# Minibinder variants against a cupin domain-containing protein

The target was a cupin domain-containing protein from Actinomycetota.

Target sequence: MQTASTPTIHVGAIEVRFLVEAEDCHGAATVFECVVPADARVPAPHSHDAFEETVYGLEGVSSFTVDGDTHDIGPGEAICIRRGQVHHFVNQGRTDAKFLSVATPGIFGPAYFREIRDVLAASAGGPPDVAALVEVMRRHGLTPA

Starting binder sequence: GEEELREKFKKMKADVRKVAKKAKVEIPEEVLDRVEELLRQGKGKEALNYLLKFFKSRGKGTPIVKRSLFYFIQLYQ

Modelled complex:
């Protein structure tokens, strides 16, 4: 079994850790974990241009709204967000929420999160540079809603 | 305390005015006061929707404006 190097990417308070990158599987998928602290600031609603994201709950409850329908994803529960579906998530609980995401095909990787991290860091905890966030999103196949 | 809240909402209003200025929209003080009132009541979703409706009514509900307002309300709620 191949084990990938998995440094944690801190995107504001959210932690992202890639377990499988496209290079590990001939572009078939990427696999990553997200830890979303209670009261974490979360991304604004968006869609994916050309990949599906399957979310599998690991800890706590993440509330995913997909095309207006809300699904509470706890441990062992799953949802598939298909390309073109506008979605948003939030942790409304009082403890960390954790989930695994599988992106298929593997065109969505750690570079996106590193670039978003850097944009957010430039704001020093204040309001983000939204134009810069949108530019990163579009280069990585995400469409703002 | 109350001094922290006053400073927070002063900053919120300044940020929203920057969005309005970039969008070339004049934003009445009563709109900003209503947003503060809603946020003090813990009504962040209502505050966001109120602002979105205002900018949309002025023909300025662009993706950049909508996302800026989302992040500002998230920051100040």
């Amino acid at each position: 079994m191949q084990t990938a190097s998995t440094p944690t990417i801190h995107v504001g308070a959210i932690e992202v850790r890639f377990l499988v990158e496209a290079e590990d599987c001939h572009g078939a998928a990427t696999v990553f974990e997200c830890v979303v602290p209670a009261d974490a600031r979360v991304p604004a609603p968006h869609s994916h241009d050309a990949f599906e994201e399957t979310v599998y709950g690991l800890e706590g409850v993440s509330s995913f709204t997909v095309d207006g329908d809300t699904h509470d994803i706890g441990p062992g529960e799953a949802i598939c967000i298909r390309r073109g579906q506008v979605h948003h998530f939030v942790n409304q609980g009082r403890t960390d929420a954790k989930f695994l995401s599988v992106a298929t095909p593997g065109i969505f990787g750690p570079a996106y999160f590193r670039e978003i991290r850097d944009v957010l860091a430039a704001s020093a905890g204040g309001p983000p540079d939204v134009a810069a966030l949108v530019e990163v999103m579009r280069r990585h196949g995400l469409t703002p809603a | 305390g109350e001094e922290e809240l006053r400073e927070k909402f002063k900053k919120m209003k300044a940020d929203v005015r920057k969005v309005a200025k970039k969008a070339k929209v004049e934003i009445p003080e009563e709109v900003l006061d209503r947003v503060e009132e809603l946020l003090r009541q813990g009504k962040g979703k209502e505050a966001l929707n109120y602002l979105l409706k205002f900018f949309k009514s002025r023909g300025k509900g662009t993706p950049i404006v909508k996302r800026s307002l989302f992040y500002f309300i998230q920051l100040y709620q």

All structures and changes in binding described here were predicted, and none was measured.

Step 1. Versus the parent (the best design so far, here the starting sequence), I64V/Y71F was predicted to bind worse. In binder helix 4, I64 had rested against target V130 and V134, while Y71 had contacted target P43, A44, P128 and L133 and hydrogen-bonded to the A44 backbone. The variant could not be placed reliably. Loss of the tyrosine hydroxyl may have mattered, but the mutations were not separated.

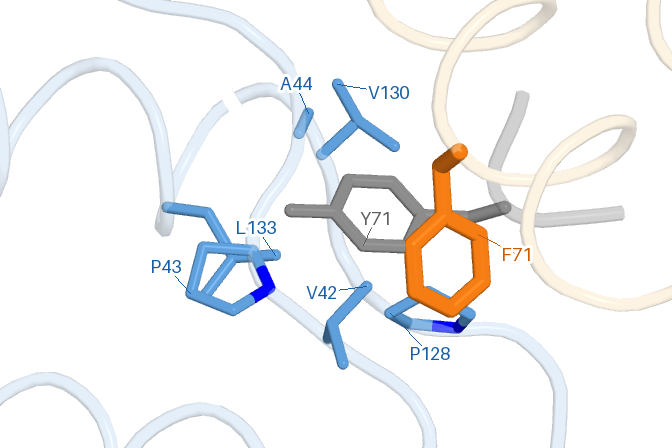
Y71F near target P43, A44, P128 and L133, with the old side chain gray, the new one orange and target residues blue. These views use one predicted model apiece and draw its polar contacts as dashes; a bond that most other predictions lack is treated as absent in the text.

Step 2. With Y71I, the binder's engagement with the target was expected to be impaired. Again the model gave no dependable bound arrangement. Isoleucine lacks both the ring and the hydroxyl of tyrosine, and this parent probably relied on their reach toward target P43 and A44.

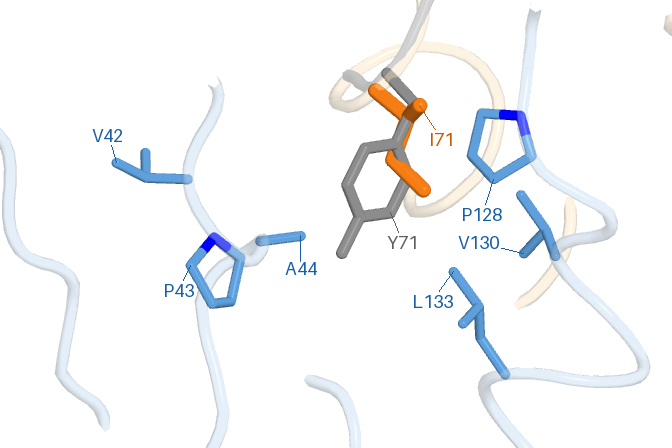
Y71I, superimposed on the parent's pose, near target P43, A44, P128 and L133.

Step 3. The R67M variant's affinity was estimated to be far higher than the parent's. In helix 4, arginine had hydrogen-bonded to the backbone of target A44 and P45 and lain against A44, M137 and P144. Methionine gave up those bonds, kept the packing and added target V130 and V134. A flexible, uncharged chain probably suited this nonpolar surface better than a charge that is costly to bury. R67M was carried forward.

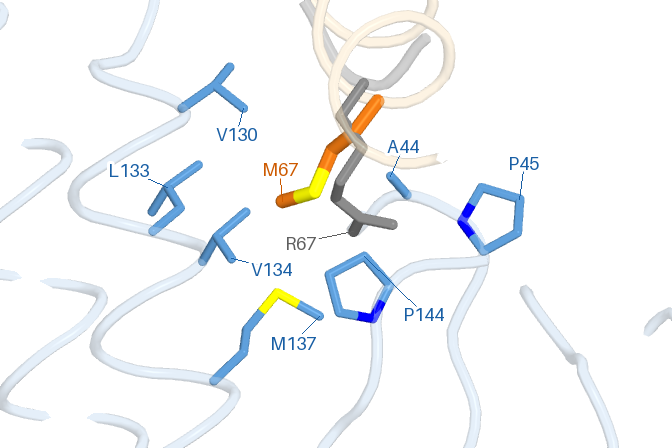
R67M among target A44, P45, V130, V134, M137 and P144.

Step 4. Against the new parent, Y71I was predicted to bind about equally well. Isoleucine retained only target P128, losing P43, L133 and the packing and hydrogen bond at A44, and binder M67 lost target V130. The contrast with step 2 suggested that M67 made the interface less dependent on the tyrosine. Y71 was retained.

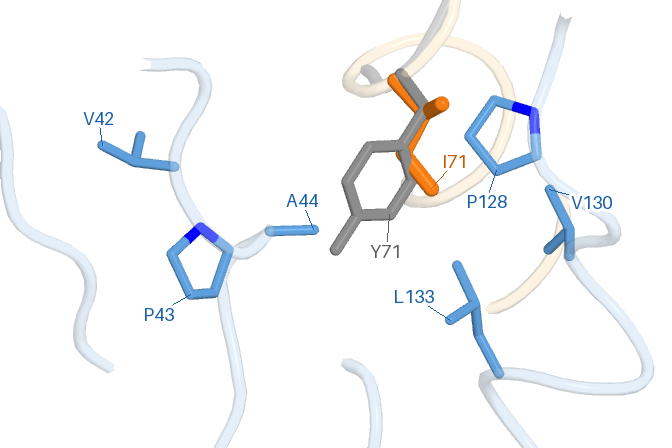
Y71I beside target P43, A44, P128 and L133.

Step 5. Taking on S57E/F72I was expected to enhance engagement. Position 57, in helix 3, had no persistent target contact as either residue, and position 72, in helix 4, touched target P127 before and after. Elsewhere, binder D15 gained target P127 and binder F70 gained target H88. A small adjustment in fit may have helped, though neither mutation could be credited alone. Both were carried forward.

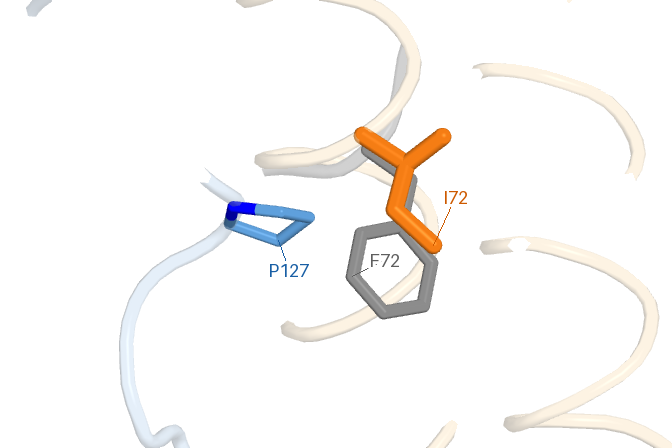
F72I next to target P127.

Step 6. The affinity of the F70R variant was estimated to be far below the parent's. The helix 4 phenylalanine had covered target V42, P43, A44, P45 and H88, whereas arginine reached only A44 and P45. Binder Y71 also lost target P43 and A44, including its hydrogen bond. The ring at position 70 thus appeared both to cover this loop and to help seat its neighbor.

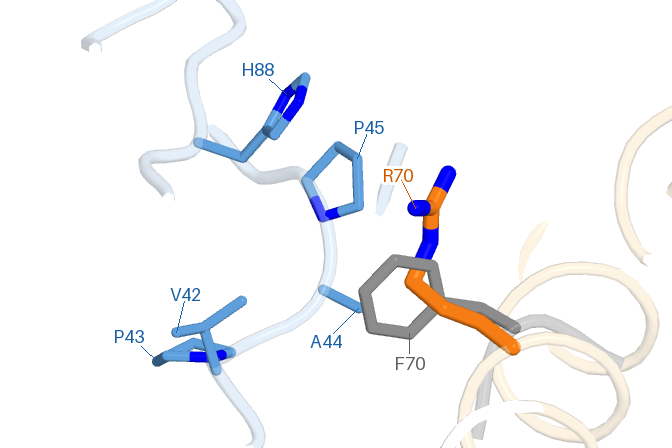
F70R against target V42, P43, A44, P45 and H88.

Step 7. Relative to the parent, the reversion M67R was predicted to bind far worse. Arginine recovered its hydrogen bonds to the backbone of target A44 and P45 but left V130 and V134, and binder F70 lost target V42. As in step 3, polar bonds seemed a poor exchange for nonpolar contact with the target helix.

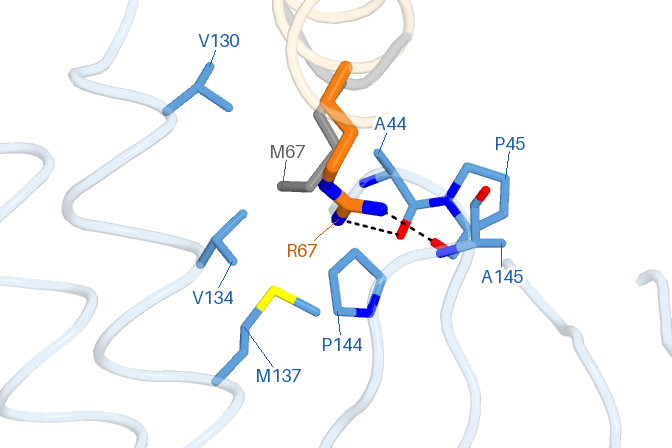
M67R among target A44, P45, V130, V134, M137 and P144.

Step 8. With M67L, engagement was expected to be severely impaired. Leucine kept target V130 and P144 but lost A44, V134 and M137. Binder F70 and Y71 lost target V42 and P43, respectively, although binder I64 gained target V130 and V134. Hydrophobicity alone was apparently insufficient, and the longer, unbranched methionine probably fitted where leucine could not.

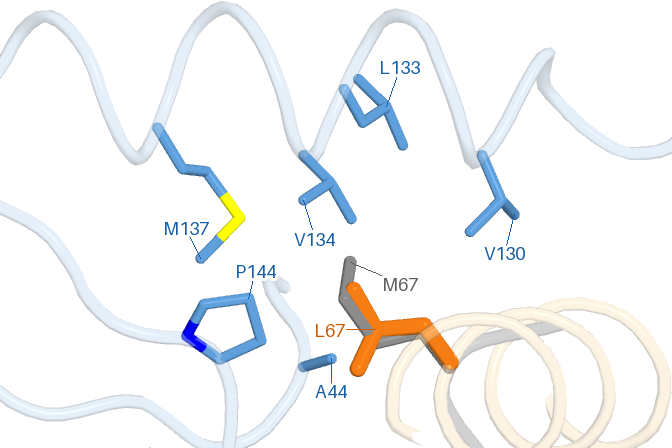
M67L among target A44, V130, V134, M137 and P144.

Step 9. The D15W variant's estimated affinity was close to the parent's. At this helix 1 position, the large indole met only target P127, just as aspartate had. Binder I64 gained target V130 and V134, while binder M67 exchanged target A44 for L133. The added bulk seemed to find no new surface of its own, and D15 was kept.

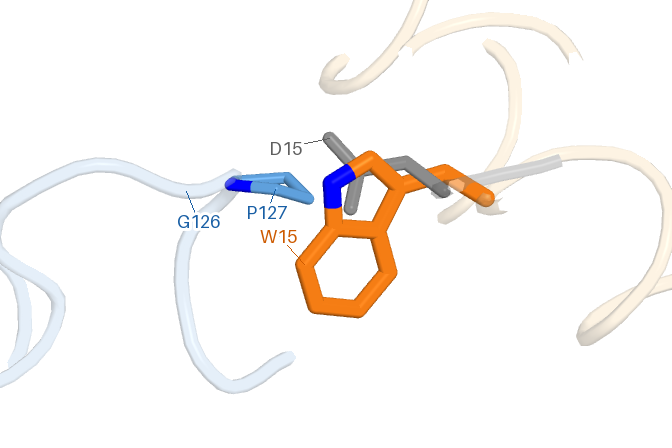
D15W near target G126 and P127.

Step 10. Compared with the parent, S68N was modelled as binding about equally well. The helix 4 serine had only grazed target V130, and asparagine made fuller contact with it. Binder I64 gained target V134, but binder F70 lost target H88. These shifts may have offset each other, and the mutation was not adopted.

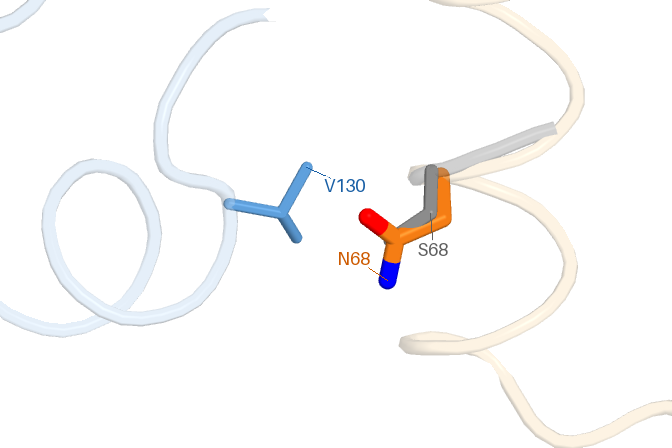
S68N beside target V130.

Step 11. Introducing F70Y was expected to preserve engagement. Tyrosine kept the ring against target P43, A44, P45 and H88 and added hydrogen bonds to H88 and the backbone of V42 and P43. Packing with target V42 disappeared, binder Y71 lost target P43, and binder M67 gained target L133. The new bonds may only have repaid the cost of removing water from the hydroxyl. F70 stayed.

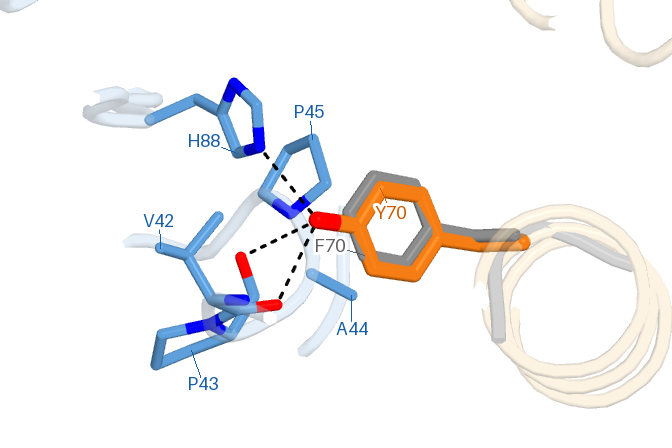
F70Y against target V42, P43, A44, P45 and H88.

Step 12. The L75Y variant's affinity was estimated to exceed the parent's. Near the end of helix 4, leucine had touched target G126 and P127. Tyrosine kept these contacts, lay against target R41 and hydrogen-bonded to the backbone of G125 and G126, while its own backbone bonded to R41. Binder Y76 gained target P127, and contact with target V134 passed from binder M67 to I64. Bridging the target loops plausibly explained the gain, and L75Y was carried forward.

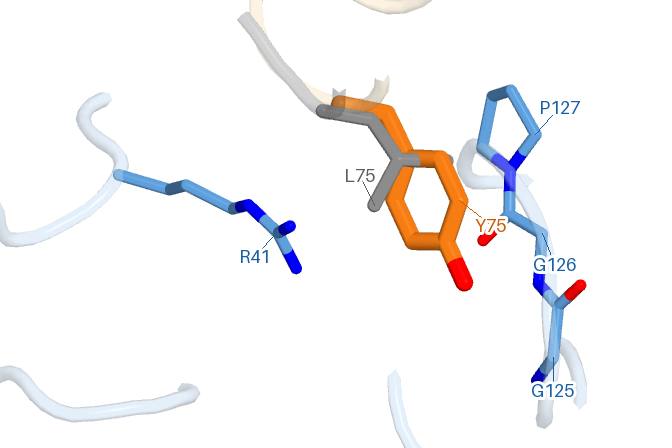
L75Y with target R41, G125, G126 and P127.

Step 13. Versus the parent, N49E was predicted to bind about as well. Neither asparagine nor glutamate at this helix 3 position made lasting contact with the target, so the added charge probably had little to act on. The parent was unchanged.

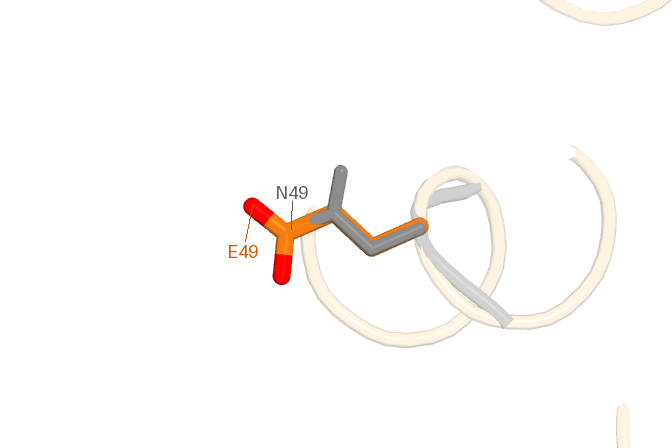
N49E, with no target residue near enough to be drawn.

Step 14. With M67I, engagement was expected to weaken. Isoleucine held target A44 and V130 and picked up V134, but no longer reached M137 or P144. Like leucine, this shorter, branched side chain seemed unable to span the site that methionine occupied.

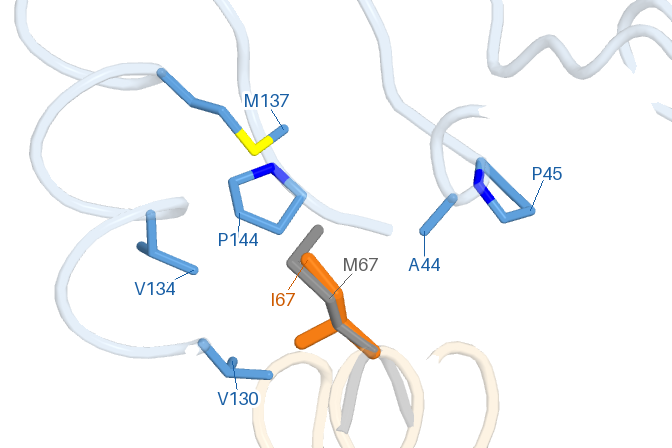
M67I among target A44, V130, V134, M137 and P144.

Step 15. The affinity of Y71H/Y75E was estimated to be lower than the parent's. Histidine kept target P128 and L133 but lost P43 and A44, along with the hydrogen bond. Glutamate formed a salt bridge with target R41 and stayed against G126 and P127, yet lacked the hydrogen bonds of binder Y75. The charge pair apparently did not make up for the combined losses, whose separate costs were unresolved.

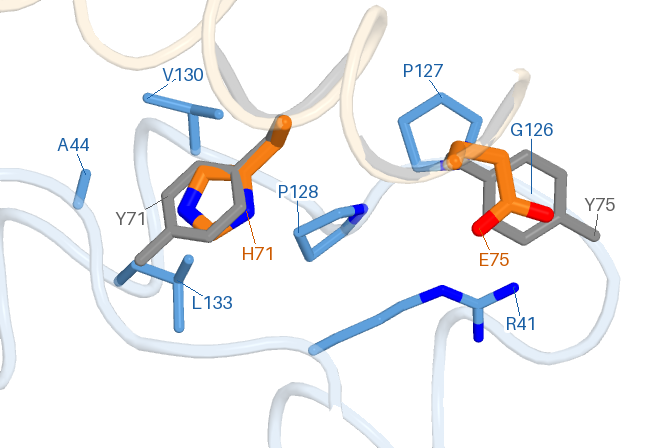
Y71H/Y75E with target R41, A44, G126, P127, P128 and L133.

Step 16. Against the parent, I64E/Y75F was computed to bind about equally well. Binder I64 had contacted target V134 and P144, whereas glutamate merely brushed V130 and A131. Phenylalanine lost the hydrogen bonds to target G125 and G126 but lay against R41, G125, G126 and P127 and kept its backbone bond to R41. This suggested that the ring mattered more than the hydroxyl, although Y75F was not tested alone. Neither mutation was kept.

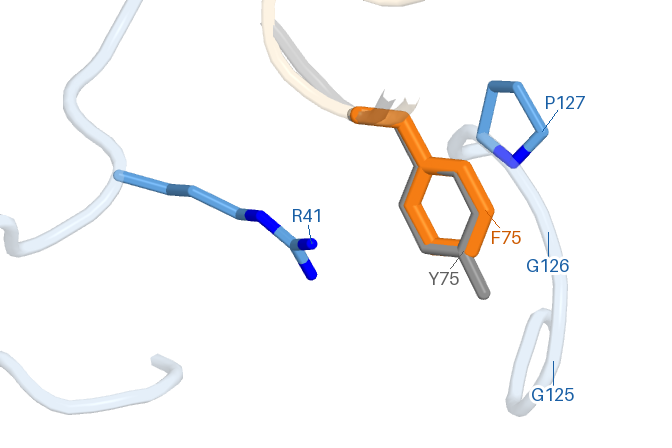
Y75F with target R41, G125, G126 and P127.

Step 17. With I64V alone, engagement was expected to be maintained. The smaller valine gave up close packing against target V134 and P144 and only skimmed V130 and V134. Together with step 16, this implied that position 64 contributed little in this parent, which remained unchanged.

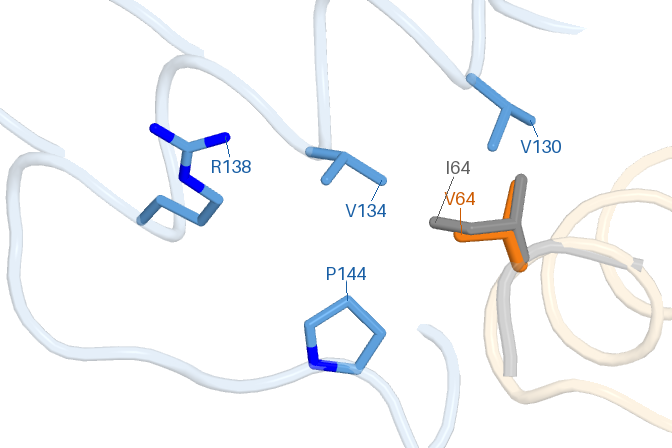
I64V near target V130, V134, R138 and P144.

Step 18. The I72W/Q74F variant's estimated affinity fell far below the parent's. Tryptophan lost the contact that isoleucine had made with target P127. At position 74, also in helix 4, phenylalanine stayed against target R41 but lacked glutamine's hydrogen bond to the V42 backbone. Binder D15 and Y71 lost target P127 and P43, respectively, while binder M67 regained target V134. Either the added bulk or the missing bond could have been responsible.

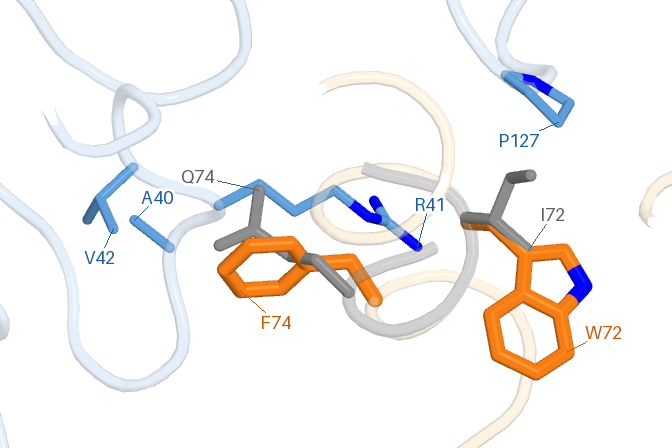
I72W/Q74F with target A40, R41, V42 and P127.

Step 19. Versus the parent, I64A/Q74L was predicted to bind far worse. No trustworthy placement emerged, so the new contacts could not be read. Alanine offered less surface to target V134 and P144, and a leucine side chain could not hydrogen-bond to target V42. The tolerance of position 64 in steps 16 and 17 pointed toward Q74L as the cause, without isolating it.

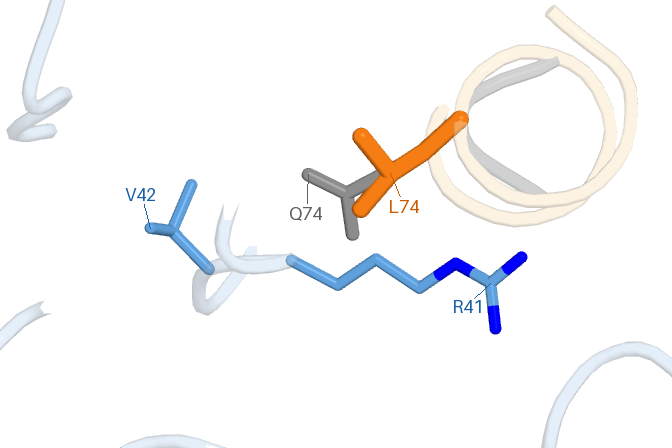
Q74L, superimposed on the parent's pose, beside target R41 and V42.

The best design overall was that of step 12, which carried S57E/R67M/F72I/L75Y. It was predicted to bind far better than the starting design, and its interface was modelled with confidence.

Final binder sequence: GEEELREKFKKMKADVRKVAKKAKVEIPEEVLDRVEELLRQGKGKEALNYLLKFFKERGKGTPIVKMSLFYIIQYYQ

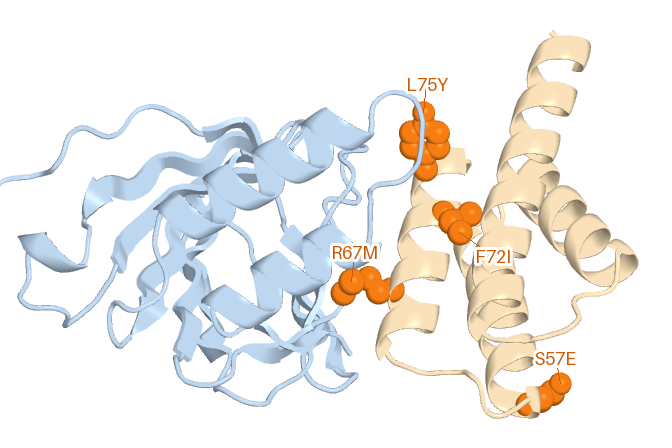
The whole final complex, with the target pale blue, the binder pale orange and side chains that differ from the start as orange spheres.

Taken together, the predictions favored a binder whose helix 4 presented a largely nonpolar face to the target's R41–P45 and G125–P128 loops and to the helix bearing V130 and M137. At binder position 67 they favored methionine, long and flexible enough to reach target A44, V130, M137 and P144. Aromatic rings were preferred at position 70, over target P43–P45 and H88, and at position 75, between target R41 and P127, with no clear benefit from a hydroxyl at either. Tyrosine at 71 and glutamine at 74, which hydrogen-bonded to the target backbone at A44 and V42, were the safest choices. However, Y71I was tolerated once M67 was present, and Q74 was changed only alongside other mutations. Isoleucine at 72, against target P127, was favored in combination with E57.

The predictions argued against arginine at binder position 67 or 70, branched side chains at 67, and the pairs that removed both tyrosines at 71 and 75 or put a hydrophobic residue at 74. The substitutions at positions 15, 49 and 68, and valine at 64 in the final background, left predicted binding about the same.